Nanobody variants against the ATP synthase delta subunit of Staphylococcus saprophyticus

A glutamate in a short loop between helices marked the site examined on the target, ATP synthase subunit delta from Staphylococcus saprophyticus. Near it lay a lysine and a group of nonpolar helix residues. The binder was a 126-residue nanobody. All structures and binding outcomes came from prediction, and none from measurement.

Target sequence: MANIAKKYAKALFDTAKDADILDDMYDEFSTINEAVQSENKKLQALDADPQKDVEQRRRFVSIVFGQTNQYLQNMLTILASNRHLGHIHEIYIAFETLYNEEHNQDYAVIESVYQLSEEELSSIEEIIKARTKLSKIMITNKINPELIGGIRVKVGTKVMDASIKNDLAQLERQFIRVK

Starting nanobody: EVQLVESGGGLVQPGGSLRLSCAASGRTFGLHPLAWYRQAPGKGRELVAGISLLLSTEYADSVKGRFTISRDNAKNTLYLQMNSLRPEDTAVYYCAARALRRRTGSFENPGDMDYWGQGTLVTVSS

Predicted complex (target, then binder):
Amino acid sequence: MANIAKKYAKALFDTAKDADILDDMYDEFSTINEAVQSENKKLQALDADPQKDVEQRRRFVSIVFGQTNQYLQNMLTILASNRHLGHIHEIYIAFETLYNEEHNQDYAVIESVYQLSEEELSSIEEIIKARTKLSKIMITNKINPELIGGIRVKVGTKVMDASIKNDLAQLERQFIRVK
Amino acid sequence: EVQLVESGGGLVQPGGSLRLSCAASGRTFGLHPLAWYRQAPGKGRELVAGISLLLSTEYADSVKGRFTISRDNAKNTLYLQMNSLRPEDTAVYYCAARALRRRTGSFENPGDMDYWGQGTLVTVSS
């Protein structure tokens, strides 16, 4: 299933690029993914219901997702036909990876003992951009009271390497003196 | 961008019924989480009912069993069927939509909604 999810995501991504609707596709799919994460039991029940035939499952997609772009709707219809609506999240995660790569962006988690100000977060963002060569970082500040002090940064799945450690230490000293 | 226009408000006696409609514009109406909020005089906006793109519903406790939210994506319309109306239901009723990329699961906080209609007044009085 994971390999098939990557194939669906790649096909959808390439099609969206070719049709010049990549941002619209991402917006629509992001919204569907949010609903899937909070309501996936409804989709799984539809997949599992032996009293729902293929046309009833396809009709559900048409009613609920009928205003999505044609490529996303076609994929969702195929998933309904195969009783795989419960795998939409896996496909979205694979699609989001391709989208982030295309836009040179990634997520970062910044752990600190106290909530950082917007100015402090902006300073850390610029260091991460300079080190990683990413053009955009989606930052989350997470309070970790067990840190002995300072800041811990993860970018994507990678923990901060030694090459940016001095830059962060310098900023930490600046934060204390400024505030 | 989504534009929202409410209709169907008016004066009704206690115990009566009204059906509110919200006509929406925009290419992706069916993907927006949608809700009805209301604002009584001197009070803030409060949730009445919300409906997800998967048609799951959320209701304020004060209206459960009396109000029904529904959506018709083919007509780009959100509905609120209000039955067994009470004087305390008197308020301006607002249709609201959440932006496609906003990631919240609950409708309880009106600050999480991105697009608003102008409102329609419902008065429940003898």

Residues were numbered sequentially along each chain, without an antibody numbering scheme. Every mutation was made in the binder, and each trial was compared with the parent sequence, meaning the best design up to that point.

Trial 1 combined Ser56Asp in CDR2 with Leu100Ile in CDR3 and was predicted to be strongly advantageous. Binder Ser56 had hydrogen-bonded to target Glu39, whereas the negatively charged aspartate formed a salt bridge with target Lys42. Position 100 exchanged a backbone hydrogen bond to target Thr31 for packing against target Glu34 and Ala35. The pose also shifted, bringing binder Leu31 onto target Ala35 and Phe65, so this trial alone could not apportion the gain. Both mutations entered the parent sequence.

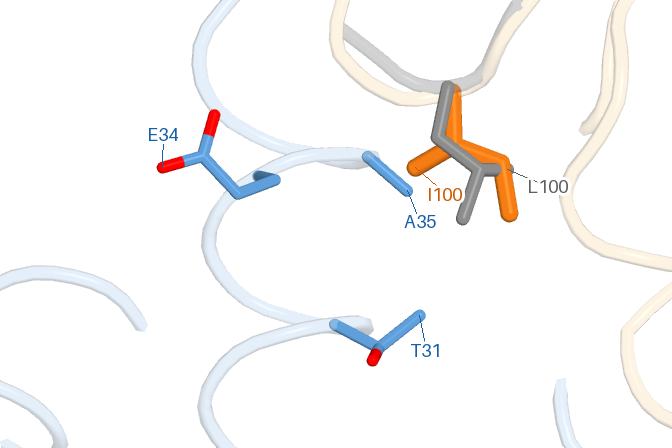
Leu100Ile beside target Thr31, Glu34 and Ala35, with the old binder laid onto the new pose, the old side chain gray, the new one orange and target residues blue. Throughout, dashed lines are the polar contacts of just the one model drawn; the description keeps to bonds found in a majority of the models.

In trial 2, Phe29Ser in CDR1 and Arg103His in CDR3 were together predicted to be severely damaging. Position 29 lost its light contact with target Gln67. Binder Arg103 had packed against and hydrogen-bonded to target Gln37, while the shorter histidine bonded to target Ser38. Removing the phenylalanine may also have loosened CDR1, but neither mutation was tested alone.

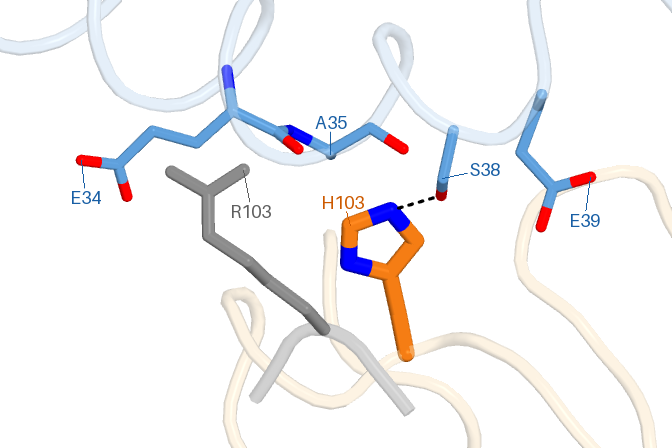
Arg103His near target Glu34, Ala35, Ser38 and Glu39, with the old binder laid onto the new pose.

Trial 3, the reversion Asp56Ser, was predicted to be damaging. The salt bridge to target Lys42 became a hydrogen bond, and binder Ser52 gained a bond to target Glu39. The charge pair was apparently worth more than these neutral donors, and the parent sequence kept Asp56.

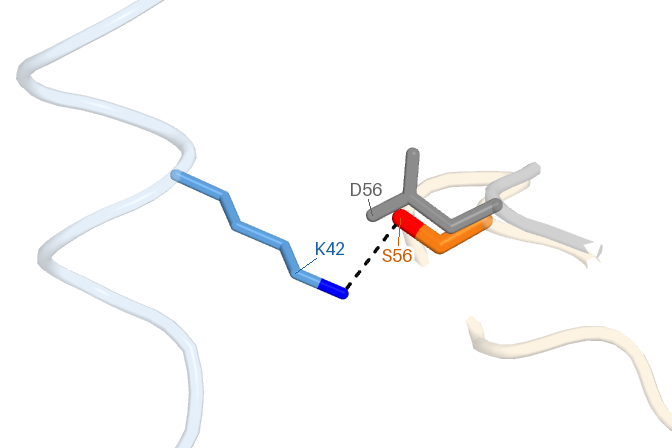
Asp56Ser beside target Lys42.

Trial 4 paired Asp56Ser with Leu53Val, also in CDR2, a combination predicted to be advantageous. Leucine had rested against target Ala35 and Glu39, whereas valine only grazed these and target Val36 and Val64. Binder Ser56 and Ser52 again bonded to target Lys42 and Glu39, respectively. Because Asp56Ser alone had been unfavorable, the gain was attributable to valine, whose smaller side chain probably fitted a tight space better. Both mutations were carried forward.

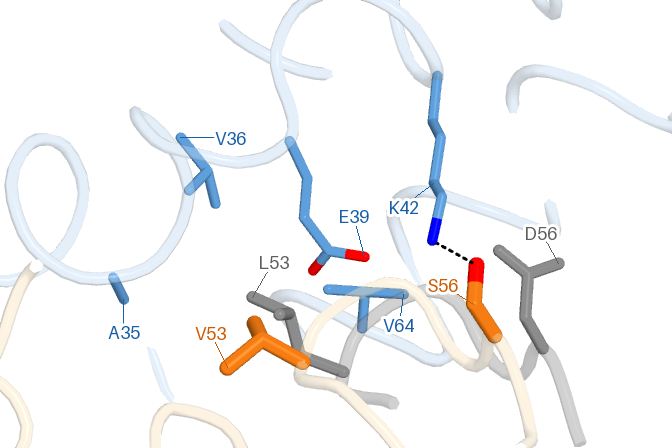
Leu53Val and Asp56Ser among target Ala35, Val36, Glu39, Lys42 and Val64.

Arg103Lys, in trial 5, was predicted to be tolerated, with essentially no change. The arginine's salt bridge to target Glu34 disappeared and lysine found no lasting partner, suggesting that this bridge contributed little. The parent sequence was retained.

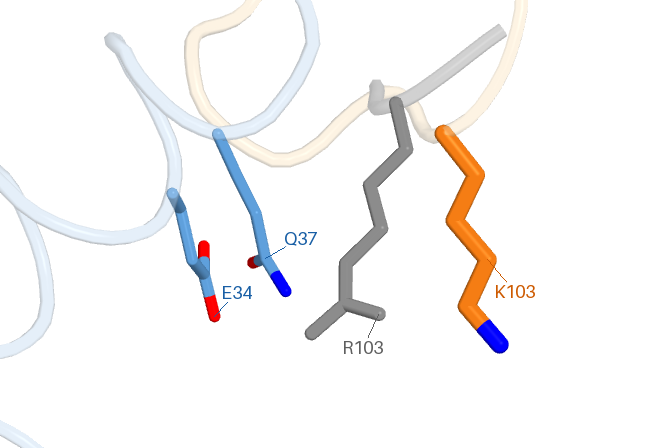
Arg103Lys near target Glu34 and Gln37.

Trial 6 introduced Arg101Gly in CDR3, which was predicted to be advantageous. Both residues merely brushed target Glu34, so the local contacts did not explain the gain. Elsewhere, binder Gly30 and framework Asn73 lost backbone hydrogen bonds to target Gln67, and Asn73 gained a bond to the backbone of target Val64. Gly101 joined the parent sequence.

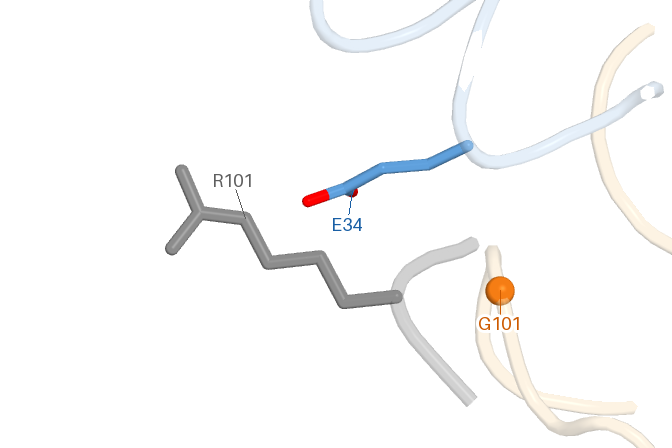
Arg101Gly beside target Glu34.

The CDR1 mutations of trial 7, Gly30Leu and Leu31Ile, were predicted to be highly damaging. Binder Leu31 had covered target Thr31, Ile32 and Ala35, while isoleucine met target Ala35 and Phe65. The new Leu30 hardly reached target Gln67, and binder Ile100 lost its packing on target Thr31. Replacing a flexible glycine or adding a branch near the backbone could each have disturbed the loop's fit.

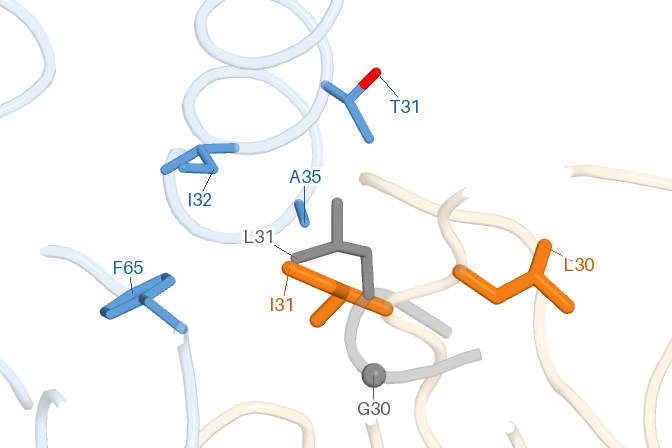
Leu31Ile and Gly30Leu with target Thr31, Ile32, Ala35 and Phe65.

Trial 8 placed Ser52Gln and Leu55Ser in CDR2 and was predicted to be severely damaging. In the parent sequence, Ser52 hydrogen-bonded to target Glu39 and Leu55 lay against target Phe60 and Val64. The variant could not be placed reliably on the target, leaving its contacts unknown. Lost nonpolar packing and crowding by the longer glutamine were both plausible causes.

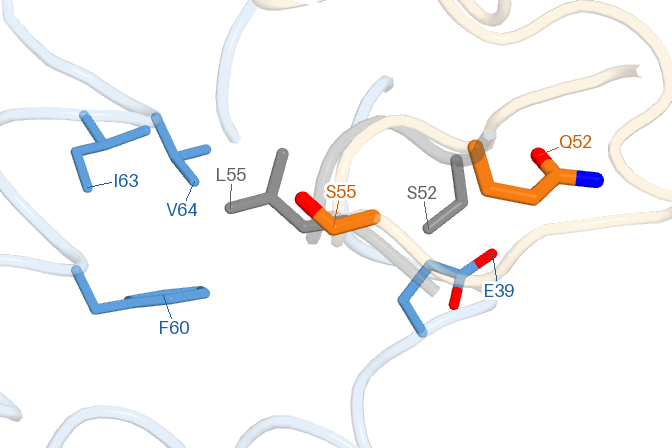
Leu55Ser and Ser52Gln with target Glu39, Phe60, Ile63 and Val64.

For trial 9, the single mutation Val53Ile was predicted to be damaging. Isoleucine kept valine's contact with target Ala35 and also pressed on target Glu39. However, hydrogen bonds to that glutamate from binder Ser52 and the Leu54 backbone were lost, as was the bond from binder Ser56 to target Lys42. One extra carbon seemed enough to disrupt the neighboring polar contacts.

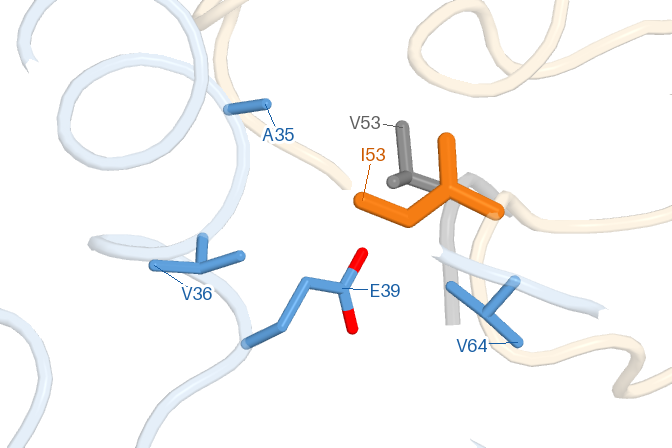
Val53Ile among target Ala35, Val36, Glu39 and Val64.

Val53Ile was combined with Leu54Val in trial 10, and the pair was predicted to be damaging. Binder Leu54 had nestled among target Val36, Glu39, Lys42, Leu43 and Phe60. The shorter valine no longer reached Val36 and lacked the backbone bond to Glu39. Binder Ile53 again pressed on that glutamate, and the bond from binder Ser52 was again lost. Since Val53Ile was unfavorable by itself, the share due to Leu54Val remained unclear.

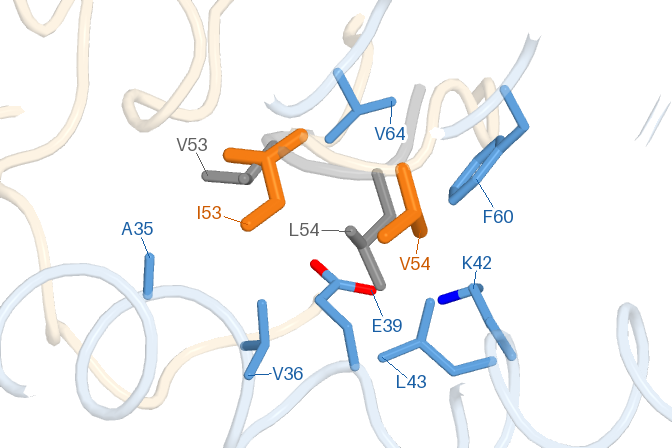
Leu54Val and Val53Ile with target Ala35, Val36, Glu39, Lys42, Leu43, Phe60 and Val64.

Trial 11, Ser52Gly with Val53Leu, gave a variant in which the mutations were predicted to be damaging. Glycine had no hydroxyl to offer target Glu39, and leucine packed against that residue as well as target Ala35. Binder Leu54 and Ser56 lost their hydrogen bonds as in trial 9, consistent with crowding at position 53, although the missing serine may have contributed.

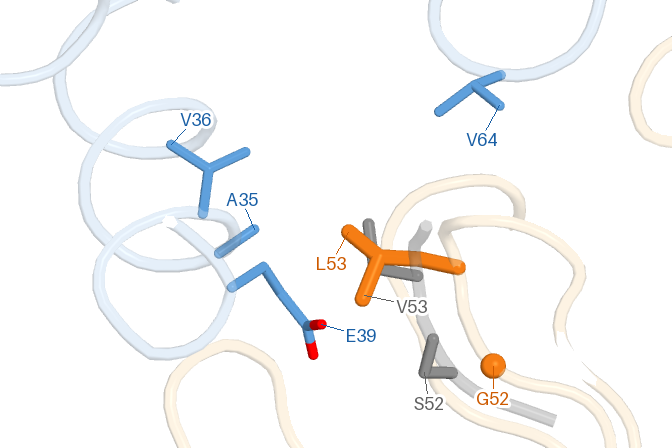
Val53Leu and Ser52Gly near target Ala35, Val36, Glu39 and Val64.

In trial 12, Ala99Gly and Arg103Ser in CDR3 were predicted to be tolerated but neutral. Neither original residue held a persistent target contact in the parent sequence. Glycine made none either, and serine only skimmed target Ser38, suggesting that both positions were peripheral. Neither mutation was kept.

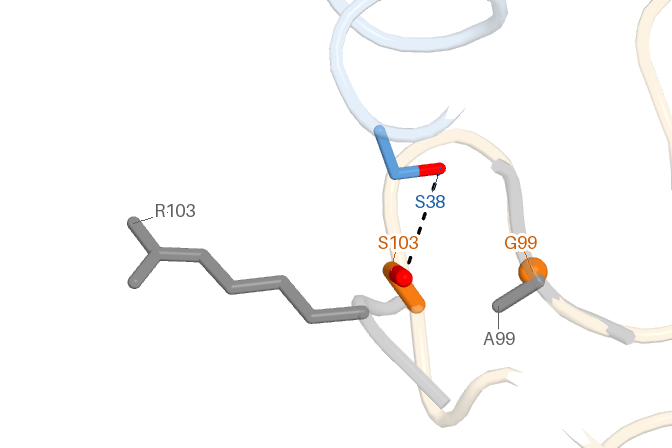
Arg103Ser and Ala99Gly with target Ser38.

Trial 13 joined Gly30Ile to Ile100Thr, changes predicted to be damaging. Binder Gly30 had lightly touched target Val64, whereas Ile30 packed against target Gln67. Binder Ile100 had lain across target Thr31, Glu34 and Ala35, but the smaller, more polar threonine only grazed the first two. Reduced coverage of this helix was a likely cause, though not separable from the loss of glycine.

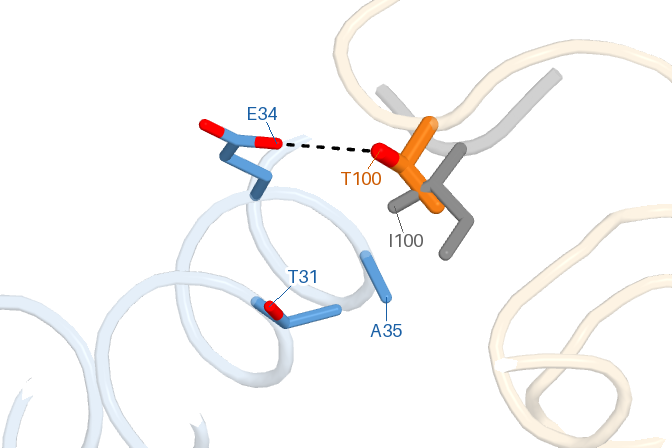
Ile100Thr beside target Thr31, Glu34 and Ala35.

Ser56Thr, tested in trial 14, was predicted to be tolerated without benefit. Threonine preserved the hydroxyl group and the hydrogen bond to target Lys42, which probably explained the equivalence. Serine stayed in the parent sequence.

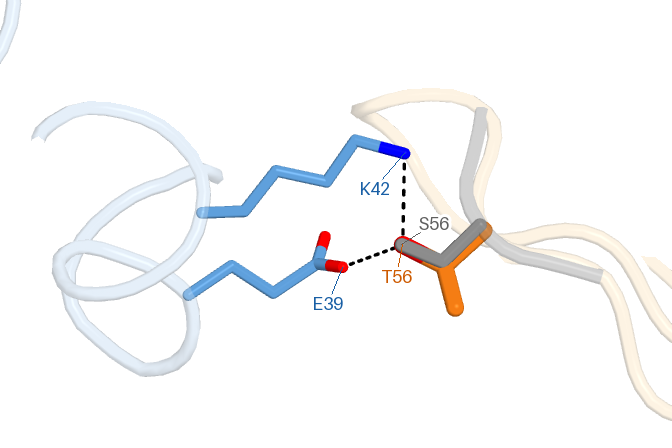
Ser56Thr near target Glu39 and Lys42.

Leu31His and Ile100Gln made up trial 15 and were predicted to be strongly damaging. Histidine still met target Thr31 and Ile32, while glutamine kept only target Thr31. Both positions thus lost target Ala35, whose methyl group presumably suited aliphatic partners better than polar ones.

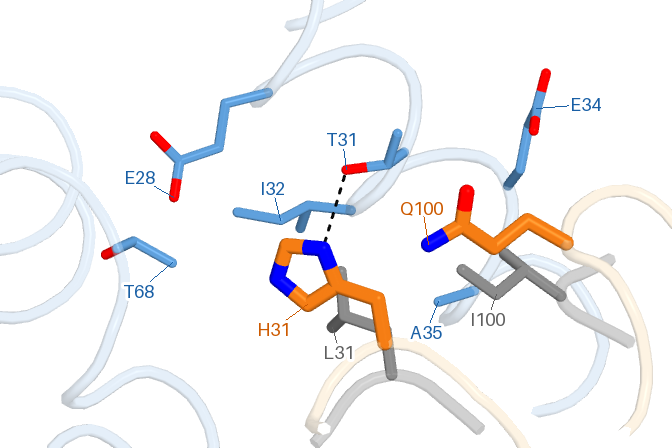
Leu31His and Ile100Gln with target Glu28, Thr31, Ile32, Glu34, Ala35 and Thr68.

Trial 16 carried Leu54Lys and Ile100Met, together predicted to be severely damaging. The nanobody adopted a different pose. Binder Lys54 left the pocket that leucine had occupied and formed a salt bridge with target Glu34, while position 100 moved off target Thr31 and Glu34 to lie on target Ala35 and Phe65. The cost of burying a positive charge beside target Lys42 may have driven the rearrangement, but a role for methionine could not be excluded.

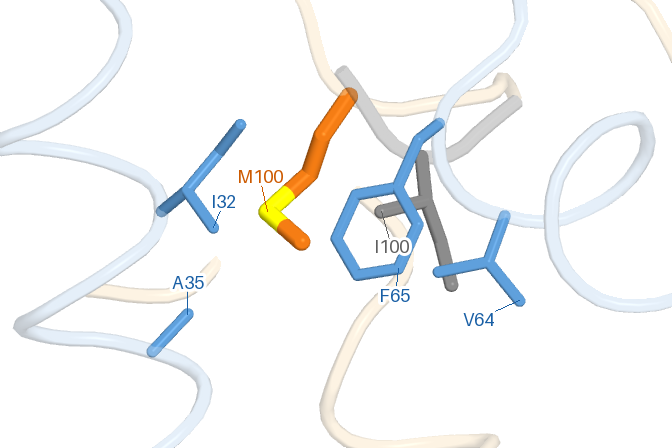
Ile100Met with target Ile32, Ala35, Val64 and Phe65, the old binder laid onto the new pose.

The best design overall was that of trial 6. It differed from the start by Leu53Val, Leu100Ile and Arg101Gly, a set predicted to be strongly advantageous, and its interface was modelled with confidence.

Final nanobody: EVQLVESGGGLVQPGGSLRLSCAASGRTFGLHPLAWYRQAPGKGRELVAGISVLLSTEYADSVKGRFTISRDNAKNTLYLQMNSLRPEDTAVYYCAARAIGRRTGSFENPGDMDYWGQGTLVTVSS

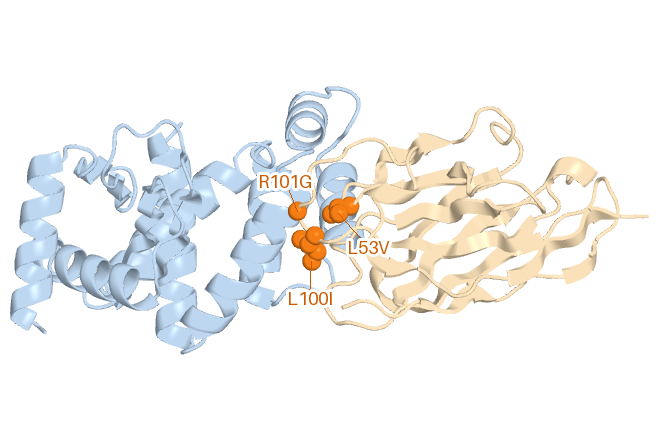
The whole final complex, with the target pale blue, the binder pale orange and the side chains that differ from the start as orange spheres.

Overall, the predictions favored aliphatic side chains on the target's helices. Binder Leu31 and Ile100 covered the surface around target Thr31 and Ala35, binder Leu54 filled the pocket lined by target Val36, Leu43 and Phe60, and binder Leu55 lay on target Phe60 and Val64. Short polar groups completed the interface: binder Ser52 and the Leu54 backbone bonded to target Glu39, and binder Asn73 to the backbone of target Ile63 and Val64. Opposite target Lys42, serine and threonine served equally at position 56. Aspartate outperformed serine there alongside Leu53 but was not tried with Val53.

The predictions also favored valine over leucine or isoleucine at binder position 53 and glycine over arginine at 101, while lysine or serine at 103 made little difference. They argued against added bulk at 53 and, on the evidence of paired mutations only, against large residues at 30, replacement of Phe29 or Ser52, and polar or charged side chains at 31, 54, 55 and 100.